Recognition of a YCII-related domain by an antibody Fv

Target, a YCII-related domain-containing protein from the Terrabacteria group: MKYLFLLYGTPLDEQSAEEQRETYTAYKAANEALAKAGVLIDCAPLQPVSASTTVQVRDGETLLTDGPAAEIKEHFGGYTLVECADLDEALRWAALMPAANGGSVEVRPLVPVEVPA

Starting Fv: VH: DVQLQESGPSLVKPSQTLSLTCSVTGDSITSYAWSWIRKFPGNRLEYMGYVNLFGSAYYNPSLKSRISITRDTSKNQYYLDLNSVTTEDTATYYCANDYFDYWGQGTLVTVSA VL: DIVLTQSPATLSVTPGNSVSLSCRASQSVGNRLHWYQQKSHESPRLLIKAASTRASGIPSRFSGSGSGTDFTLSINSVETEDFGMYFCQQSKSKNVTFGGGTKLEIK

Predicted structure:
């Protein structure tokens, strides 16, 4: 079963260069542990919300707005996608993510869908 | 072993743009943040800013209107552009990594008419 | 900006004696205070990171102490190769700052 970890913590643009390296190193170590266990599918940090653009289509018109689509939970900074046996296992892996210590990790099961080739 | 080497002009005229390159060997430029620091006559050090491991930059507020720090991952280089220089920008310019445990040798840039 | 004030500005010492260099921060930096040596015509060299941890290859005669706002670099039994400039640097804020330096010179 696949689970998405939504990682909430201090945005990179609020961190010093030293703190950014500490954060990157901690996530690299956690993701390597997940990969060694064979549960890691994908992961990426996100740019700050100031880099986001929202796209809507209304009456056939494409509308582009700087910023996030709606007010999102503050400091959403990245994701990790895992495949493991059940939610209890997913929660044990989520607790190893650095965001769990200084912020939050939201664990959401995926709905299985077919992805076009 | 990580090594850094600054390159660029040693003499720049007032009002021009000072452009420097830092060449990095021994590791990928995408692994860390990379900084520019300058040392004025009289031994005062000033942090100028960085480009992070994702290509985003931070600038010292005192320089923010004049400075650009960028990188080219295919060349493993990062760059300093400082616009509208005056004689007060005369300094030795250093590139360094995020923990400041690796420094370039420094390059003296003189701003003079 | 976090201002780092180093004292004394110049310290004259006979080789073999021990010295202490001071760095005071205008606000707390926790342990994010680092020490560098710069000799004439050389780049800065990291001596102590995170207030008290010696960098790789740094002799044990160098030690650092302190936290918050008051920090000390100690050099036991100064050697002739130790003369030069010493800087403190804080990494607590995004705008990194350096102290004005202490010149260590032969007495």
């Amino acid at each position: 079963m696949k689970y998405l970890f939504l990682l909430y913590g201090t945005p990179l643009d609020e961190q010093s260069a030293e703190e950014q390296r500490e954060t990157y190193t901690a996530y690299k170590a956690a993701n390597e542990a997940l990969a060694k266990a064979g549960v890691l599918i994908d992961c990426a940090p996100l740019q700050p919300v100031s880099a986001s653009t929202t796209v809507q289509v209304r009456d056939g018109e494409t509308l582009l707005t700087d910023g996030p689509a709606a007010e999102i939970k503050e400091h959403f900074g990245g994701y990790t996608l895992v495949e493991c046996a059940d939610l209890d296992e997913a929660l044990r892996w989520a607790a190893l993510m650095p965001a769990a210590n200084g912020g939050s990790v939201e664990v959401r099961p995926l709905v299985p869908v077919e992805v076009p080739a | 072993d990580v090594q850094l080497q600054e390159s660029g002009p040693s003499l720049v005229k007032p009002s021009q743009t000072l452009s420097l390159t830092c060449s990095v060997t021994g590791d990928s430029i995408t692994s860390y943040a990379w900084s520019w620091i300058r040392k004025f006559p009289g031994n005062r050090l000033e942090y100028m800013g960085y480009v992070n491991l994702f290509g985003s930059a931070y600038y010292n507020p005192s320089l923010k209107s004049r400075i650009s720090i960028t990188r080219d991952t295919s060349k493993n280089q990062y760059y300093l552009d400082l616009n509208s220089v005056t004689t007060e920008d005369t300094a030795t310019y250093y590139c360094a990594n995020d923990y400041f445990d690796y420094w370039g040798q420094g390059t003296l840039v003189t701003v003079s008419a | 900006d976090i201002v780092l004030t180093q004292s004394p500005a110049t310290l004259s010492v006979t080789p073999g004696n021990s010295v202490s260099l001071s760095c005071r921060a205008s606000q707390s930096v926790g342990n994010r205070l680092h020490w560098y040596q710069q000799k004439s015509h050389e780049s800065p060299r990291l001596l102590i990171k995170a207030a008290s941890t010696r960098a790789s290859g740094i002799p044990s005669r160098f030690s650092g102490s302190g936290s918050g706002t008051d920090f000390t670099l100690s050099i036991n039994s100064v050697e002739t190769e130790d003369f030069g400039m010493y800087f403190c640097q804080q990494s607590k804020s995004k705008n990194v700052t350096f102290g004005g330096g202490t010149k260590l010179e032969i007495k």

The site centered on target residues L12 to K28, a largely helical stretch rich in glutamate, with P45 to P48 alongside. Numbering is sequential along each chain. Antibody residues carry the prefix VH or VL, and unprefixed residues belong to the target. All structures and binding effects were a model's predictions, plausible but unmeasured. Each candidate was compared with the template, the best design up to that point.

1. VH F54I replaced a CDR-H2 ring that rested on L12 and P45. The mutation was predicted to spare affinity, and the template stood. Isoleucine touched L12 and P48, while VH L53 shifted from Y24 to L12. This nonpolar patch apparently did not require an aromatic partner.

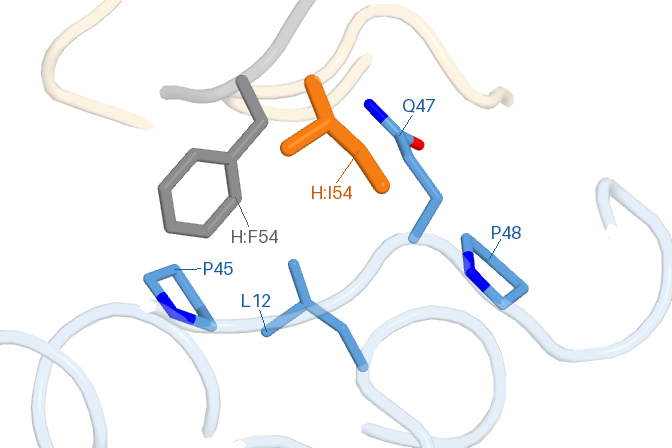
VH F54I near L12, P45, Q47 and P48, with the old side chain gray, the new one orange and target residues blue. In every panel, a dashed line is a polar contact in that particular model; a bond that most other predictions lack is treated as absent in the text.

2. VH D98N removed a salt bridge to R21, and VL K94R replaced a lysine that hydrogen-bonded to the D13 backbone and lay along E14 to S16. This candidate's predicted binding was weaker than the template's. No reliable pose emerged, and the effects of the two replacements could not be separated.

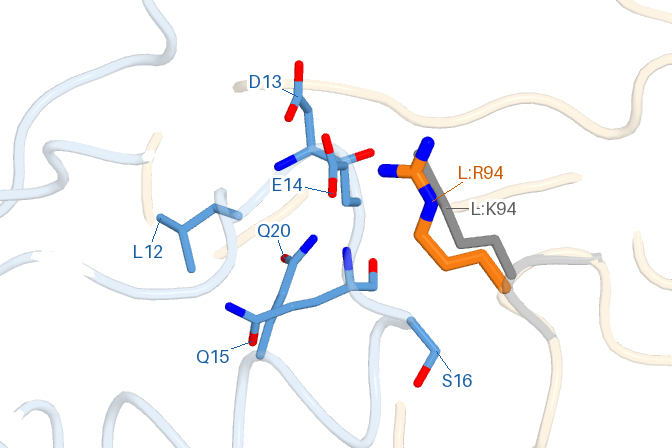
VL K94R beside D13 to S16, with the candidate overlaid on the template's pose.

3. VH A33V enlarged a CDR-H1 residue that only grazed A17. Per the model, it probably boosted affinity, and the candidate became the template. Valine packed against A17 and Q20, and VH F54 gained contact with Q47. The added methyl groups likely filled spare room against the helix.

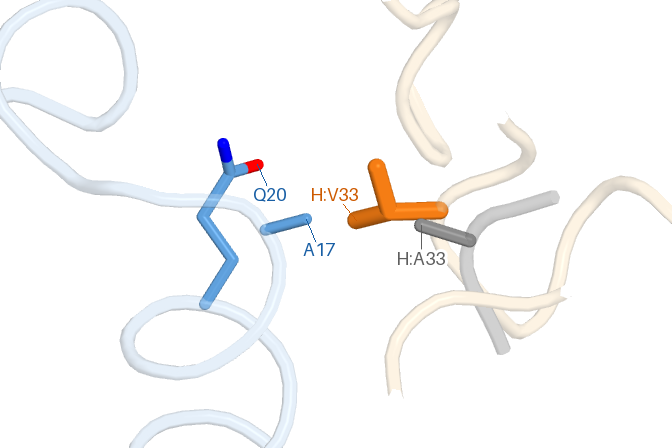
VH A33V beside A17 and Q20.

4. VH N52L replaced a hydrogen-bond partner of Q20, and VH N97S shortened a residue at the fringe of R21. With both made, the Fv was expected to bind far worse, and they were dropped. The pose was uncertain. Leucine cannot satisfy a glutamine amide, a plausible cost, although neither replacement was tested alone.

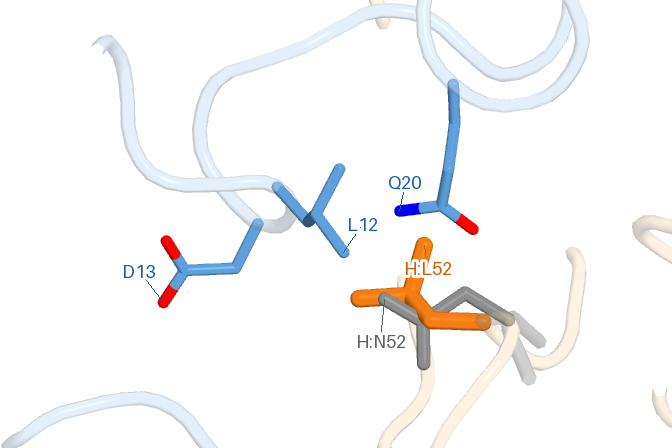
VH N52L near L12, D13 and Q20.

5. VH Y32S removed a CDR-H1 ring lying against R21 and Y24. For this candidate, computed affinity declined sharply, and no dependable pose was found. Serine was presumably too small to cover the arginine's long side chain and the adjacent tyrosine.

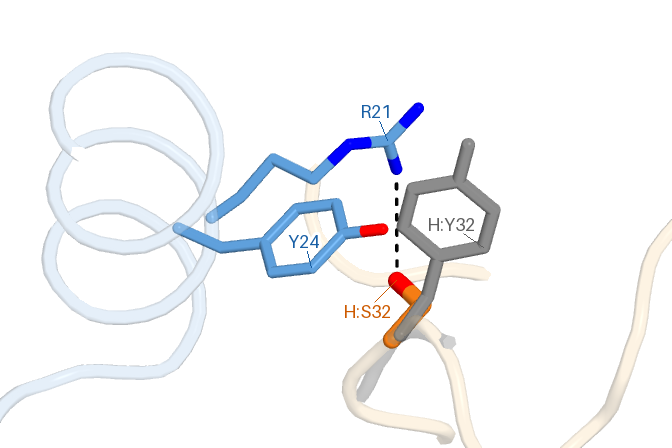
VH Y32S beside R21 and Y24.

6. VH S31R lengthened a residue that scarcely reached Y24. The mutation left predicted affinity about unchanged and was not retained. Arginine likewise only brushed Y24, although VH F54 picked up P48. The added length and charge seemed to find no partner.

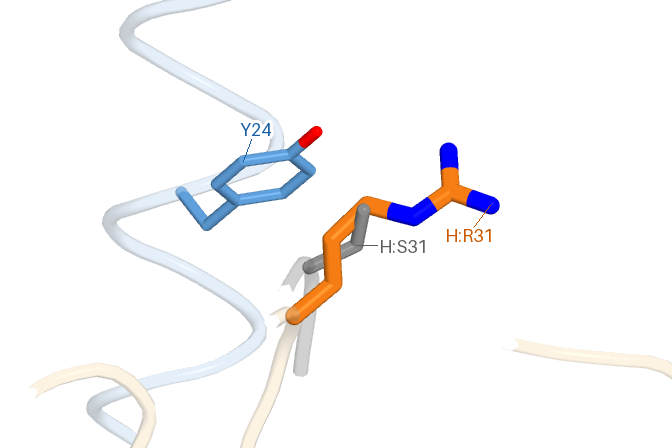
VH S31R near Y24.

7. VH Y99F removed the hydroxyl from a CDR-H3 ring packed against E18 and R21. Modelled binding was weaker than that of the template, which was kept. The pose became unreliable. The hydroxyl had shown no hydrogen bond to the target, so the contacts left the loss unexplained.

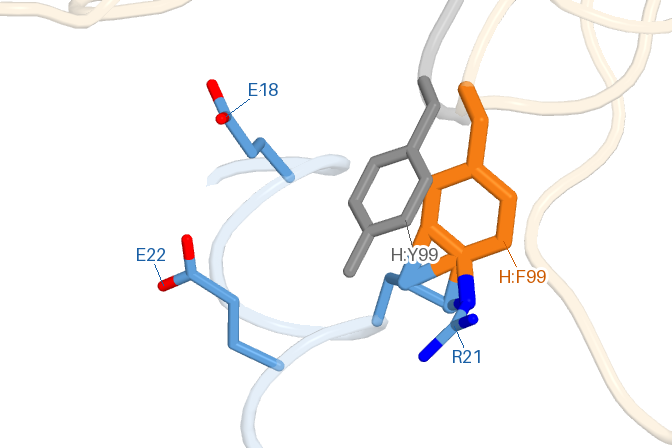
VH Y99F among E18, R21 and E22.

8. VL R32Q neutralized the CDR-L1 arginine that formed salt bridges with E18 and E22. Per the model, it probably lowered affinity greatly, and it was discarded. No trustworthy pose remained. A shorter, uncharged amide was likely a poor match for two neighboring carboxylates.

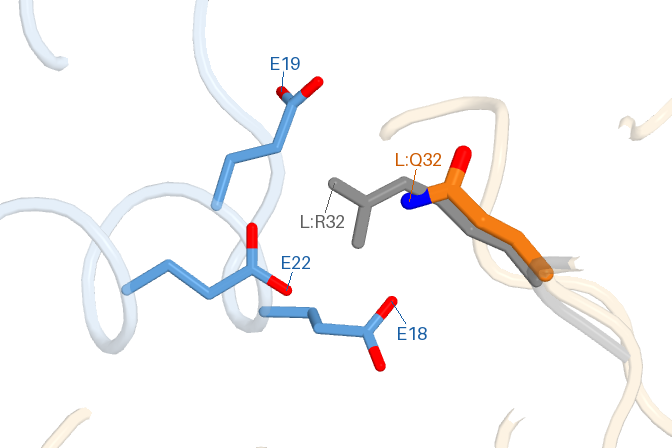
VL R32Q near E18, E19 and E22, with the candidate overlaid on the template's pose.

9. VH V33A withdrew the valine from A17 and Q20, while VH F54R replaced the ring on L12, P45 and Q47. With these replacements, the Fv was expected to bind far worse, and the template stood. The model settled on no clear pose. The reversion surrendered an earlier gain, and a charge on the nonpolar patch may have added to the loss.

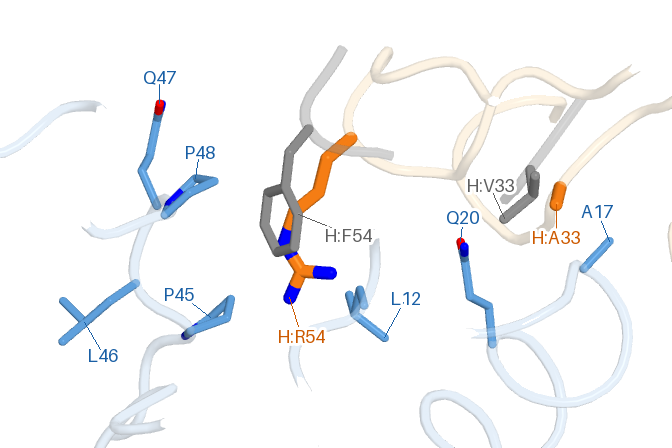
VH V33A and VH F54R with A17, Q20, L12 and P45 to P48.

10. VH L53F enlarged a CDR-H2 residue in only glancing contact with L12, Q20 and Y24. Predicted affinity improved, and this candidate became the template. The ring packed against Q20, R21 and Y24, probably spanning a gap that leucine had left. Elsewhere, VL S91 gained a backbone hydrogen bond to S16, and VH F54 lost Q47.

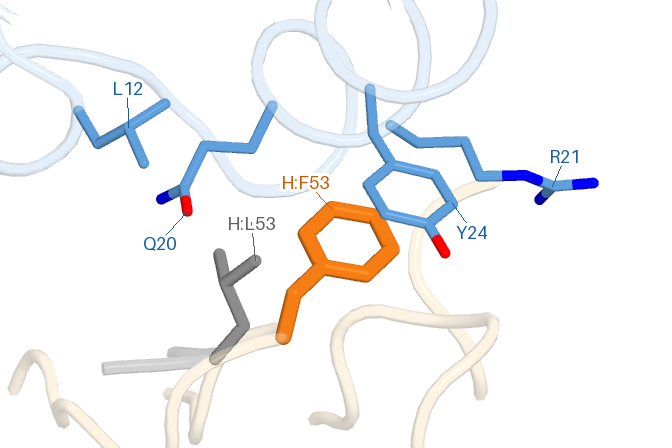
VH L53F among L12, Q20, R21 and Y24.

11. VH F53L took that ring off Q20, R21 and Y24, and VL R32Y replaced the arginine bridging E18 and E22. The pair severely compromised predicted affinity and was set aside. No credible pose was obtained. Both the lost packing and the lost charge could have contributed, consistent with candidates 10 and 8.

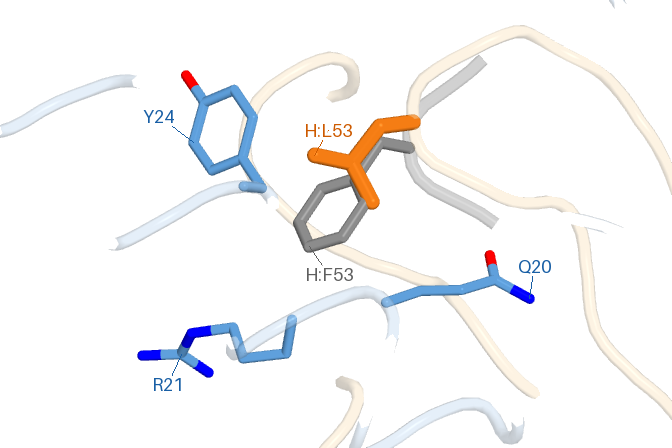
VH F53L beside Q20, R21 and Y24.

12. VH F54L replaced the ring on L12 and P45. VL S91G removed a CDR-L3 side chain that touched and hydrogen-bonded to E18, at a residue whose backbone bonded to S16. Computed binding was stronger than the template's, and both were carried forward. Leucine kept L12 and P45 and added a backbone hydrogen bond to Q47, while glycine only skimmed S16 and E18. VH S31 and VH Y32 engaged Y24, whereas VH Y50 lost its bond to the Q15 backbone and VH F53 left R21. The smaller residues may have let the Fv reseat, but this comparison could not divide the credit.

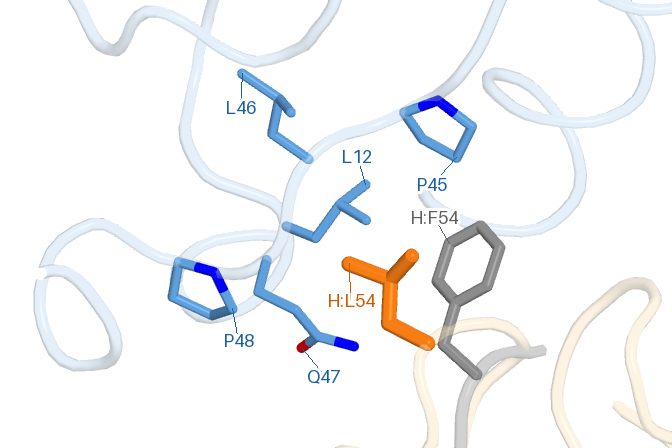
VH F54L beside L12 and P45 to P48.

13. VH Y99F was tried on the new template, where the tyrosine lay against E18 and R21 and hydrogen-bonded to E22. Per the model, it probably did not alter affinity, and tyrosine stayed. Phenylalanine packed on all three, although VH S31 and VH Y32 lost Y24. Given candidate 7, the hydroxyl's value seemed to depend on the surrounding interface.

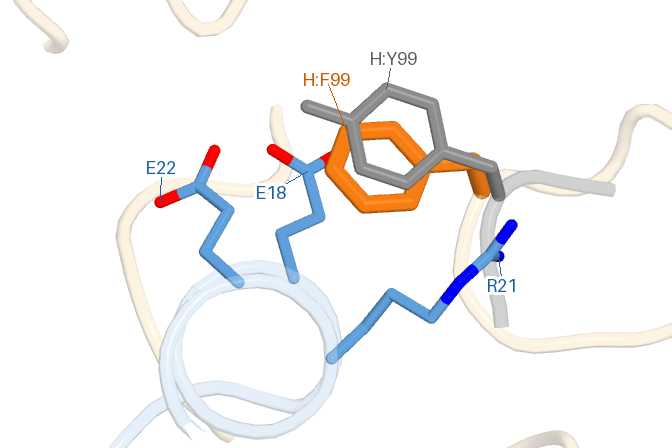
VH Y99F with E18, R21 and E22.

14. VH D98T replaced the CDR-H3 aspartate that touched R21 and paired with its charge. With threonine, the Fv was expected to bind about equally well, so the template was unchanged. The new residue packed against A17 and R21, which may have offset the missing salt bridge.

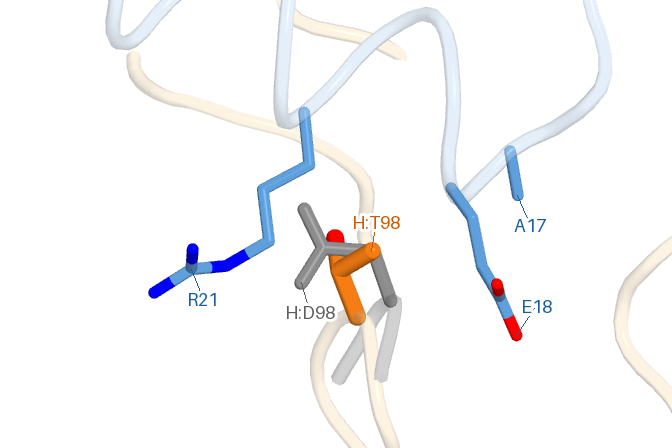
VH D98T near A17, E18 and R21.

15. VL G91S restored serine where glycine had lightly touched S16 and E18. Predicted affinity declined, and glycine was kept. Serine regained its contact and hydrogen bond with E18, but VL H34 lost both of its own, and VH Y99 lost its bond to E22. Glycine thus appeared useful in itself, perhaps by leaving E18 room to meet VL H34.

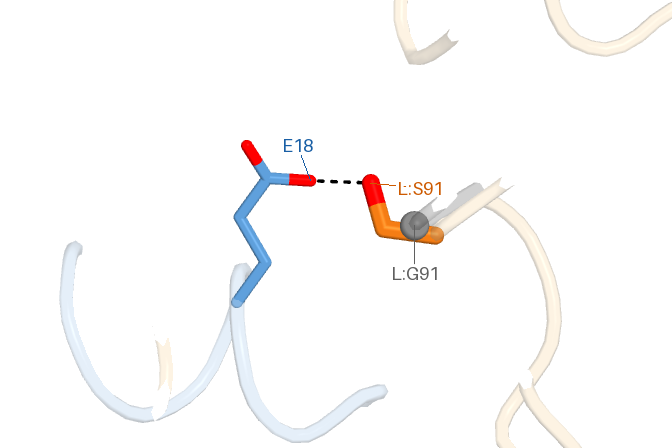
VL G91S beside E18.

16. VH F100L changed a CDR-H3 residue with no consistent target contact. The mutation boosted predicted affinity and entered the template. Leucine also stayed clear of the target, but neighboring VH Y99 gained packing against E22. The effect was presumably indirect, possibly through the set of the loop.

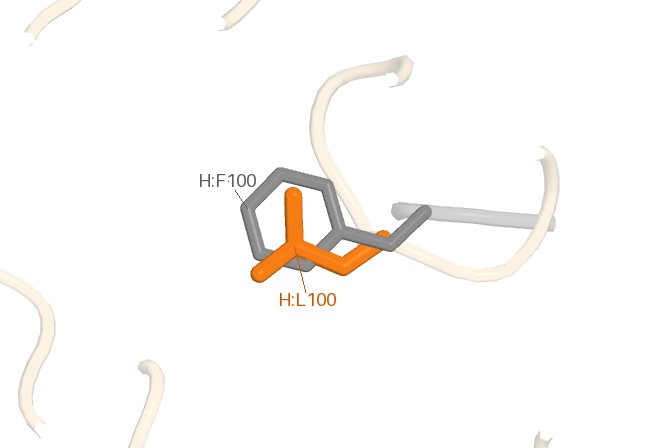
VH F100L, with no target residue close enough to be drawn.

17. VH D98L replaced the aspartate that lay against A17 and formed the salt bridge with R21. Modelled binding was far weaker than the template's, and aspartate remained. Leucine made no stable target contact. VH V33 lost A17 and Q20, and VH S31 lost its bond to Y24, although VH F53 gained Q20. Since threonine had been tolerated, leucine's bulk or lack of polarity was a likelier cause than lost charge alone.

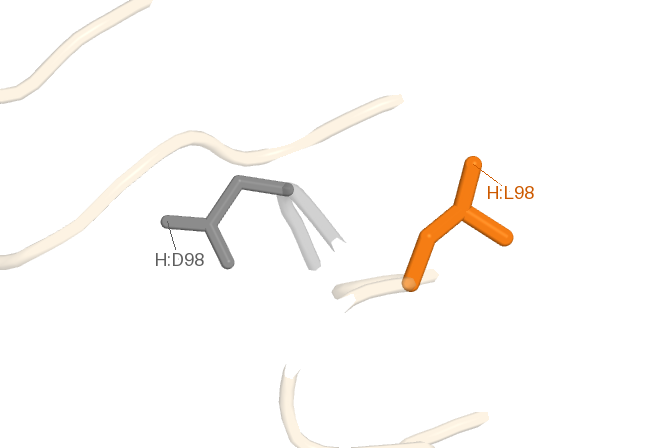
VH D98L, with the template overlaid on the new pose and no target residue close enough to be drawn.

Candidate 16 was the best overall and was predicted to bind far better than the starting Fv, with a confidently modelled interface. It carried VH A33V, VH L53F, VH F54L, VH F100L and VL S91G.

Final Fv: VH: DVQLQESGPSLVKPSQTLSLTCSVTGDSITSYVWSWIRKFPGNRLEYMGYVNFLGSAYYNPSLKSRISITRDTSKNQYYLDLNSVTTEDTATYYCANDYLDYWGQGTLVTVSA VL: DIVLTQSPATLSVTPGNSVSLSCRASQSVGNRLHWYQQKSHESPRLLIKAASTRASGIPSRFSGSGSGTDFTLSINSVETEDFGMYFCQQGKSKNVTFGGGTKLEIK

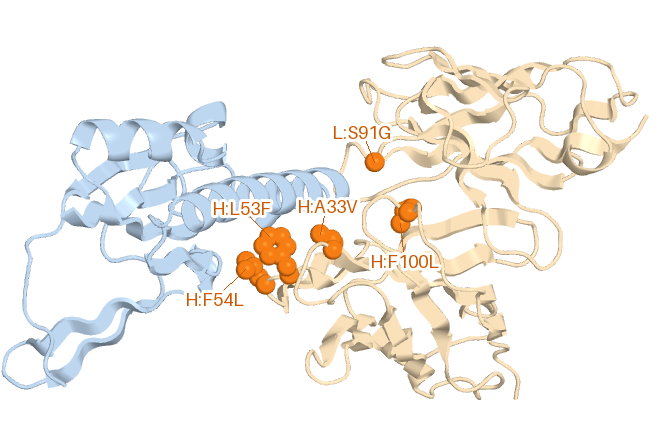
The final complex, with the target pale blue, the Fv pale orange and side chains differing from the start as orange spheres.

Against this target, the predictions favored close packing along the helix: valine at VH 33 for A17 and Q20, and aromatic rings at VH 32 and VH 53 around Y24. VH 54 suited a nonpolar residue facing L12 and P45. The acidic pair E18 and E22 was best met by arginine at VL 32 and tyrosine at VH 99, with glycine at VL 91 apparently making room for VL H34. R21 accepted a small polar partner, aspartate or threonine, at VH 98, and leucine was preferred nearby at VH 100. VH Y50 and VH N52 supplied hydrogen bonds to Q20, and VL K94 one to the D13 backbone, although their individual worth was not established.

The predictions argued against serine at VH 32, loss of the charge at VL 32, leucine at VH 98 and a return to serine at VL 91. Leucine at VH 52 and arginine at VH 54 were also suspect, though each was seen only alongside another replacement.